Biochemist: What is the target, and where does the binder sit?

Structural biologist: It is a DUF7673 domain-containing protein from Comamonadaceae, possibly just one domain of it. The binder, a nanobody, is modelled against a patch of helices and neighbouring loops.

Biochemist: The target sequence is: MTAPTATEKTARTLGDPIEALVHFFILATTESHSGARVAARLLLGLYNGDRFEFDLTDLRLLDASNLRRALALLEFDARAQMEVHAWLNHIYSRSDFGMRFEHMAHKWDLKGKCRRAALDKVPTVRFGGYLVEATPCA

The starting nanobody is: QVQLVESGGGMVQPGGSLRLSCAASGFIFRFNYFSWVRRAPGKGPEWVSTIEYDGGTTNYADSVKGRFTISRDNAKNTLYLQMNSLKPEDTALYYCAATDVDGELVHWGQGTQVTVSS

Predicted structure:
Amino acid sequence: MTAPTATEKTARTLGDPIEALVHFFILATTESHSGARVAARLLLGLYNGDRFEFDLTDLRLLDASNLRRALALLEFDARAQMEVHAWLNHIYSRSDFGMRFEHMAHKWDLKGKCRRAALDKVPTVRFGGYLVEATPCA
Amino acid sequence: QVQLVESGGGMVQPGGSLRLSCAASGFIFRFNYFSWVRRAPGKGPEWVSTIEYDGGTTNYADSVKGRFTISRDNAKNTLYLQMNSLKPEDTALYYCAATDVDGELVHWGQGTQVTVSS
Repeated sequence: MTAPTATEKTARTLGDPIEALVHFFILATTESHSGARVAARLLLGLYNGDRFEFDLTDLRLLDASNLRRALALLEFDARAQMEVHAWLNHIYSRSDFGMRFEHMAHKWDLKGKCRRAALDKVPTVRFGGYLVEATPCA
Repeated sequence: QVQLVESGGGMVQPGGSLRLSCAASGFIFRFNYFSWVRRAPGKGPEWVSTIEYDGGTTNYADSVKGRFTISRDNAKNTLYLQMNSLKPEDTALYYCAATDVDGELVHWGQGTQVTVSS
């Protein structure tokens, strides 16, 4: 009897297509390396395939864990009840992820422009100051 | 109906410990980022700590690093802040806040008071 390998644990974790969607959105919006570009092109292709081509050979650039995520997300989206940006709206109780996908396309110099007005209201940061402007007054 | 409810505050002597909880309901907890923010008497708000949706990435303000630990239990929809080696300057009203993947505020709580004094 042996413990599951690291690959087996990774495959089980990466089988969640909603986790894959969130993970790729983070990569595409916060990173600038080649894997982040593949994540962005994949998400934009699922978002609007007429506007955003996805080269299937780009999957070869993903490491093993992100390849598993990409496959889980593709399988999920093929039978999806909602579009990828609608899932993110649902998860986060928001309505502006379509515009955030347009920001993603702009970041990567792809066709389309984001609607910036929804993102100008209150600056937020993952660390420090700006989050505090959104907290309730004591 | 969305709620974030903090608890676990109280009075403690310097060097003591407290564990704050933030119970969430009415929204999807699992994929939100969560932060603790504190407001000391007579001071502006200060970010304390953030935990990403998967629990694997945590970040802390320099003033609390090494003393505070943020954690989450997705099965219980609960966020925690373990506060050790408490100092008088940690006295504040502590809030939990839910933020989306881009760090924009989604929801926040009402706060729980922590008082550290001799």

How should I read the results?

Structural biologist: Structures and binding outcomes alike are predictions, with no measurements behind them. Numbering is sequential along each chain, not an antibody scheme. I label target residues as such; all others are the nanobody's. Each step is compared with the incumbent, the best design so far.

Biochemist: What is the binding consequence of Y33D in CDR1 with D100A in CDR3?

Structural biologist: Reduced predicted binding. Y33 rests against target I26, while D100 touches target Y92 and forms salt bridges with target R94 and R100. The variant cannot be placed reliably, so losing either the ring or the charge pairs could be responsible.

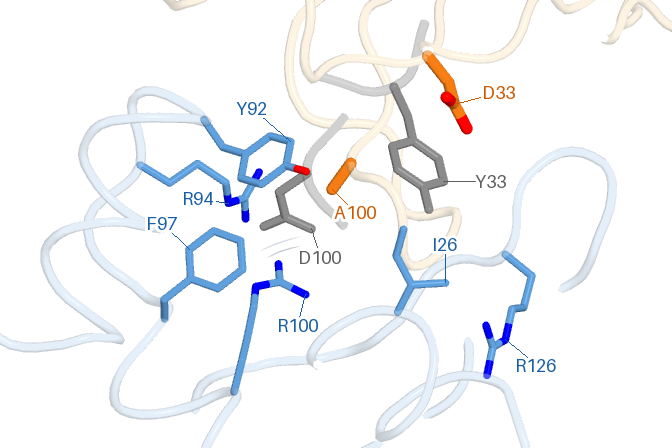
Y33D and D100A near target I26, Y92, R94 and R100, with old side chains gray, new ones orange and target residues blue. In every panel, a dashed line is a polar contact in that particular model; some don't hold up in repeat predictions, and the text doesn't count them.

Biochemist: Does F31R in CDR1, with D102L and V106L in CDR3, bring stronger binding?

Structural biologist: No, predicted binding weakens. F31 lies against target I18, E19, V22, I91 and Y92, D102 pairs with target R100, and V106 grazes target Y92. No dependable pose emerges, but putting a charge on a largely hydrophobic patch and removing a salt bridge are both plausible costs.

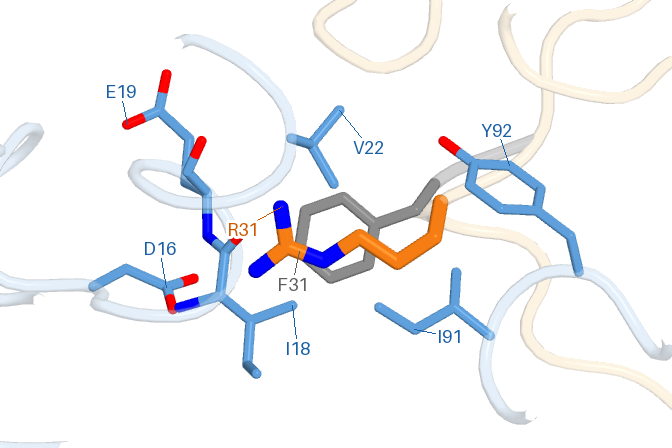
F31R laid onto the earlier design's pose, near target I18, E19, V22, I91 and Y92.

Biochemist: Does T99L in CDR3 compromise binding?

Structural biologist: No, it's a predicted improvement and becomes the incumbent. Threonine only brushes target L131, whereas leucine packs against target F127. That hydrophobic contact apparently outweighs the framework contacts lost with target V132, T135 and P136.

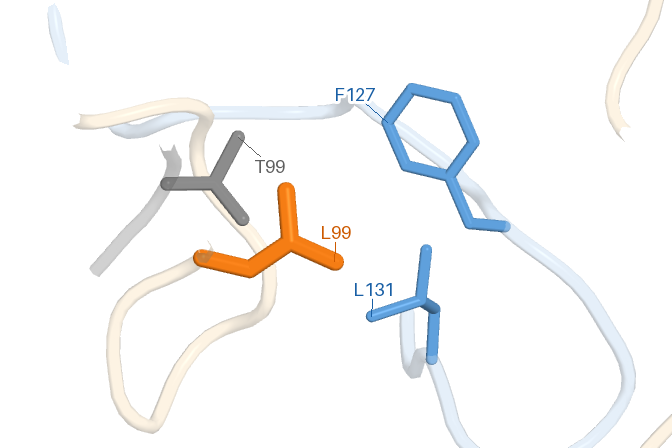
T99L beside target F127 and L131.

Biochemist: Sum up the effect of F31Y with Y33H, both in CDR1.

Structural biologist: Enhanced binding is predicted, and both carry forward. Y31 keeps most of the phenylalanine's contacts and adds a hydrogen bond to target D16, as its hydroxyl allows. H33 gives up packing and a hydrogen bond with target Y130 and only skims target I26. The new bond may drive the gain, but neither change is tested alone.

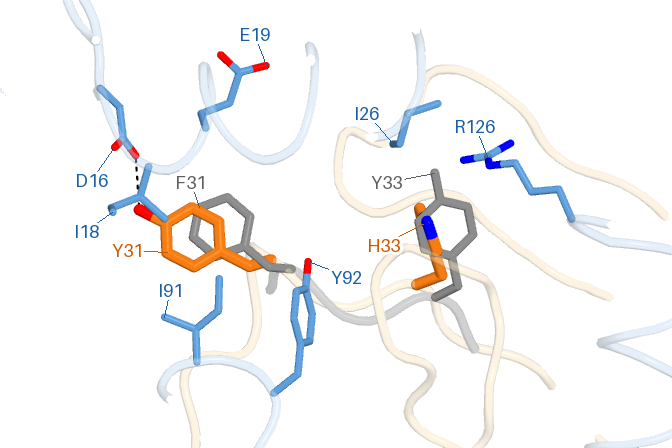
F31Y and Y33H with target D16, I18, E19, I26, I91 and Y92.

Biochemist: Do V101P, D102E and E104N in CDR3 strengthen binding?

Structural biologist: Yes, stronger binding is predicted, and all three stay. P101 keeps valine's contacts with target V22, F25, I26, Y92 and F97, and may stiffen the loop. The longer E102 retains the bridge to target R100 and reaches target F25 and T29. N104 trades bridges to target R94 and R100 for a hydrogen bond to the backbone of target V125, also removing a negative charge near target D96.

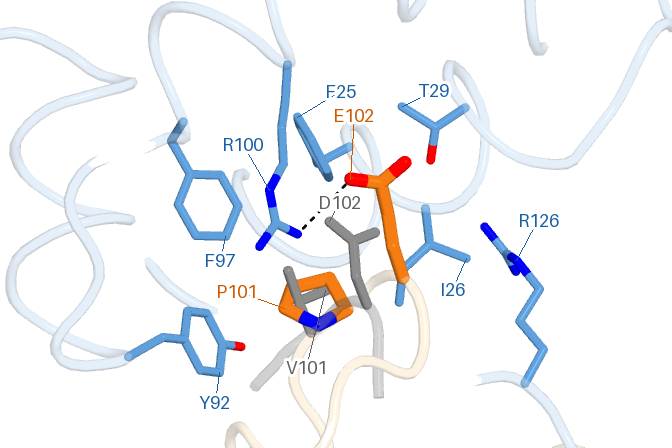
V101P and D102E with target F25, I26, T29, Y92, F97 and R100.

Biochemist: Is binding compromised by D100W with N104V?

Structural biologist: Yes, severely, in the prediction. W100 lies against target R94 and R100 but cannot balance their charge as aspartate does. V104 loses the bond to target V125 and meets target L131 and E133 as the pose shifts. The new packing seems a poor exchange for those polar interactions.

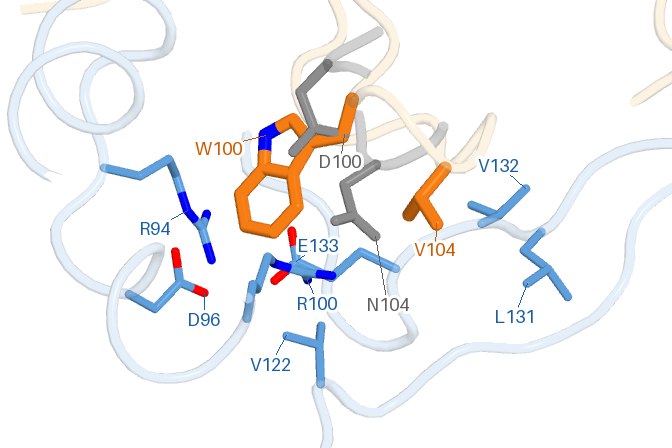
D100W and N104V with target R94, R100, L131 and E133.

Biochemist: What does N32L in CDR1 do to binding?

Structural biologist: Predicted binding is essentially unaltered, so the incumbent stays. Either side chain rests on target Y92, and new contacts elsewhere, with target V125 and G128, bring no clear benefit.

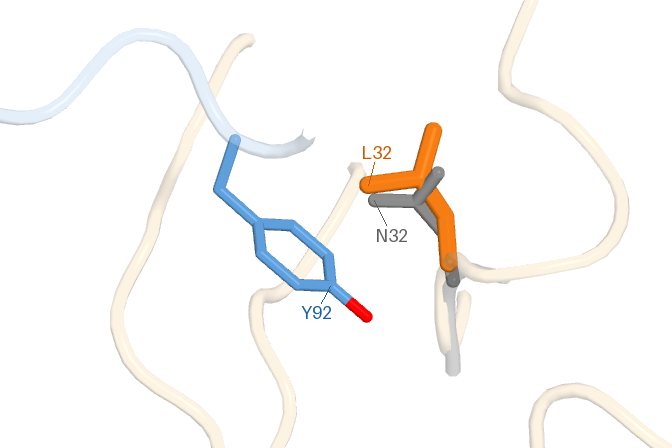
N32L beside target Y92.

Biochemist: Does N32V, with L105P in CDR3, give stronger binding?

Structural biologist: Yes, modelled binding strengthens, making this the incumbent. V32 stays on target Y92, while position 105 moves from target L131 to target F127. The pose shifts: I28 gains packing and a backbone hydrogen bond with target I91, and Y31 and D100 let go of target Y92. The benefit may come from this reseating, and I can't assign it to one change.

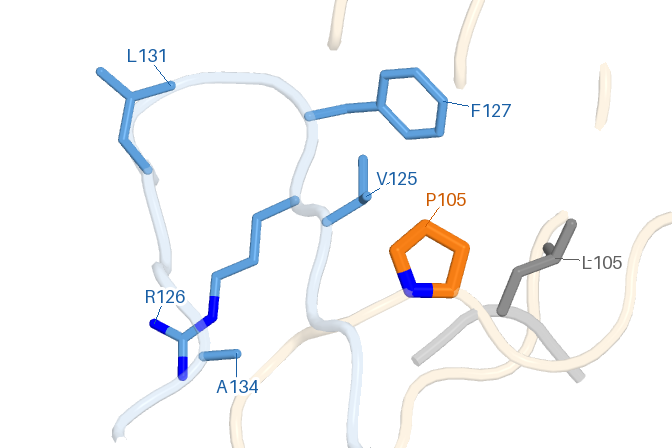
L105P with target V125, R126, F127 and L131.

Biochemist: Does F27S in CDR1, with P101M and E102T, compromise binding?

Structural biologist: Yes, predicted binding falls sharply. In the incumbent, F27 only brushes target I91 to S93, P101 sits among target F25, I26, Y92 and F97, and E102 engages target T29, R100 and R126. The variant has no trustworthy pose, so I can only suspect the loss of proline's rigidity and glutamate's charge.

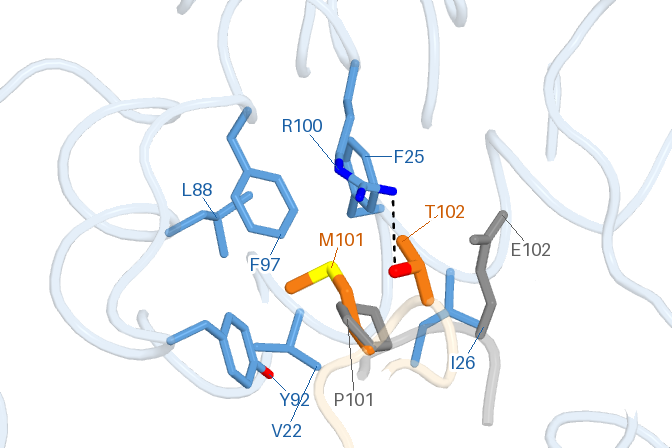
P101M and E102T with target F25, I26, Y92, F97 and R100.

Biochemist: How would you summarise I28A in CDR1 with G103W in CDR3?

Structural biologist: Reduced binding, as computed. A28 loses both the packing and the backbone bond to target I91. G103 grazes target R126, and the much larger tryptophan adds only glancing contact with target T30 and V125. The pose shifts, and the likely problem is a lost anchor with little in return.

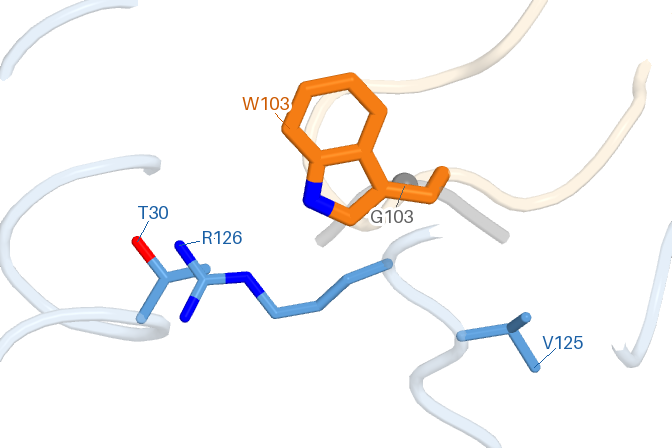
G103W near target T30, V125 and R126.

Biochemist: Does Y53V in CDR2 bind more strongly than the incumbent?

Structural biologist: No, predicted binding weakens greatly. Y53 hydrogen-bonds to target E19 and lies across target E19, V22 and I26. Valine makes no lasting contact, presumably because it is too short to reach that helix. As the only change, it shows how much the tyrosine contributes.

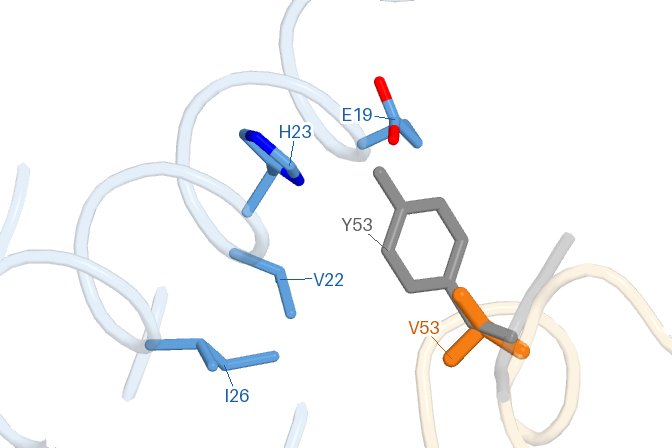
Y53V facing target E19, V22, H23 and I26.

Biochemist: Does N104E compromise binding?

Structural biologist: No, it roughly matches the incumbent in the prediction, and N104 stays. Glutamate loses asparagine's hold on target V125 and R126, and the bridge from E102 to target R100 also goes. The contacts don't explain why this costs so little.

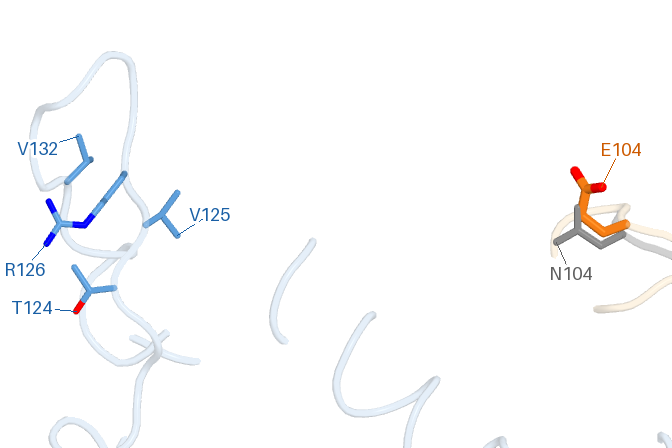
N104E near target T124, V125, R126 and V132.

Biochemist: What is the consequence of P101V together with N104E?

Structural biologist: Greatly reduced predicted binding. Valine touches the same target F25, I26, Y92 and F97 as proline, and E104 again finds no steady partner, but the pose shifts. Since N104E alone is about neutral, P101V is implicated, at least in this background. Proline probably matters for loop shape as well as packing.

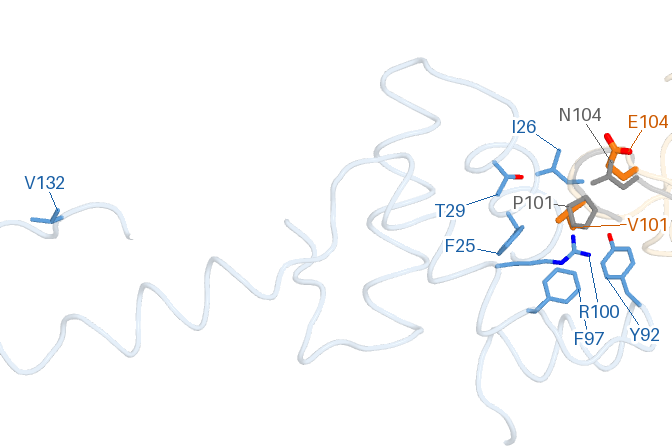
P101V and N104E with target F25, I26, Y92, F97 and R100.

Biochemist: Does Y53F with G103D bring stronger binding?

Structural biologist: No, binding is expected to weaken. F53 still lies on target E19 and V22, but loses the hydrogen bond and the contact with target I26. D103 merely skims target F127, and a new salt bridge from R30 to target E19 doesn't rescue the variant. The missing hydroxyl is a reasonable suspect, though replacing the flexible glycine may also hurt.

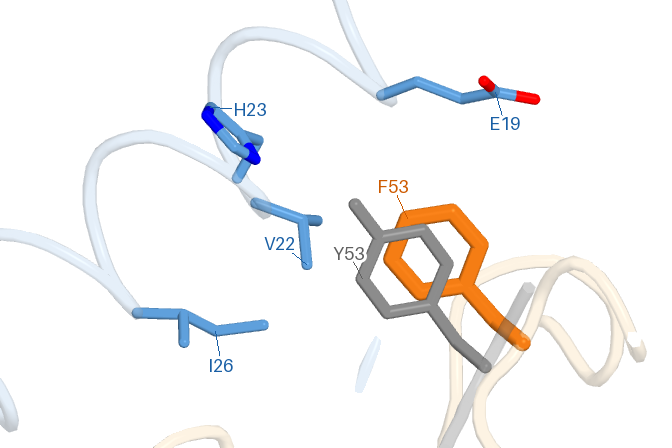
Y53F facing target E19, V22, H23 and I26.

Biochemist: Do D100I and E102A compromise binding?

Structural biologist: Yes, they are predicted to. Both acids pair with target R100 in the incumbent. In a shifted pose, I100 settles against target Y92 and F97, while A102 hardly reaches target T30 and V132. Hydrophobic contact apparently doesn't replace the two charge pairs.

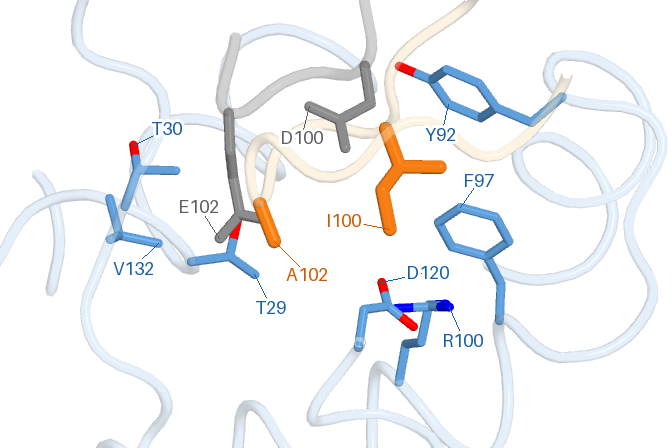
D100I and E102A with target T29, T30, Y92, F97 and R100.

Biochemist: Summarise the step combining D100I, E102D and V106I.

Structural biologist: Much reduced binding is predicted. I100 touches target Y92, F97 and R100 without a salt bridge. D102 keeps target T29 and R100 but loses the backbone hydrogen bond to target R126, and I106 adds target Y92 to its contact with target R94. The pose shifts here too. The contacts don't explain why this fares worse than the previous step despite keeping an acid.

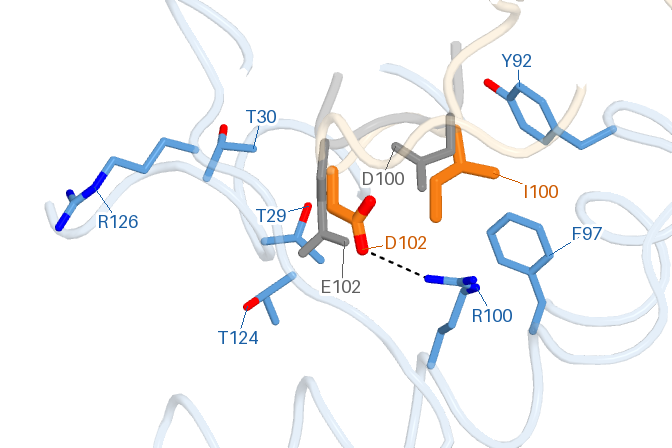
D100I and E102D with target T29, Y92, F97, R100 and R126.

Biochemist: Which design is best overall?

Structural biologist: The one carrying F31Y, N32V, Y33H, T99L, V101P, D102E, E104N and L105P. It is predicted to bind far better than the start, with a confidently modelled interface.

Its sequence is: QVQLVESGGGMVQPGGSLRLSCAASGFIFRYVHFSWVRRAPGKGPEWVSTIEYDGGTTNYADSVKGRFTISRDNAKNTLYLQMNSLKPEDTALYYCAALDPEGNPVHWGQGTQVTVSS

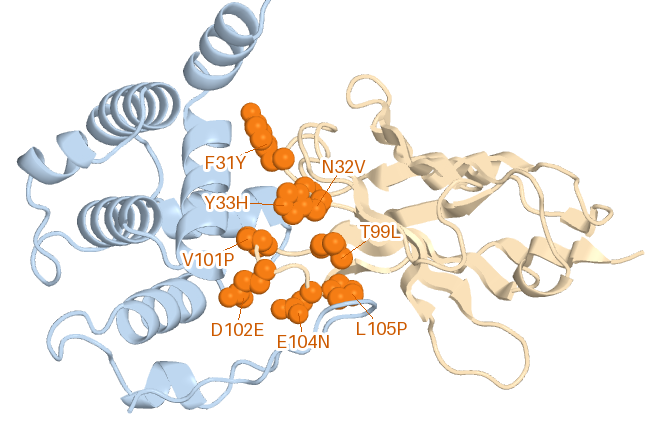
The final complex, with the target pale blue, the binder pale orange and side chains that differ from the start as orange spheres.

Biochemist: So what does this target want from a binder?

Structural biologist: The predictions favor tyrosines at 31 and 53, whose rings cover the hydrophobic surface around target V22 while their hydroxyls can bond to target D16 and E19. In CDR3, they favor leucine at 99, proline at 101 against target F25, I26, Y92 and F97, and acids at 100 and 102 facing target R100. Isoleucine at 28, valine at 32 and proline at 105 supply packing on target I91, Y92 and F127 respectively. The evidence is cleanest for 53, 99 and 101; the others change only in combination, while 104 tolerates asparagine or glutamate.

The predictions argue against shortening 53 or replacing P101. Every variant that removes the acid at 100, puts arginine at 31 or replaces G103 also fares worse, though always alongside other changes. Extra hydrophobic bulk is not favored where it costs a charge pair.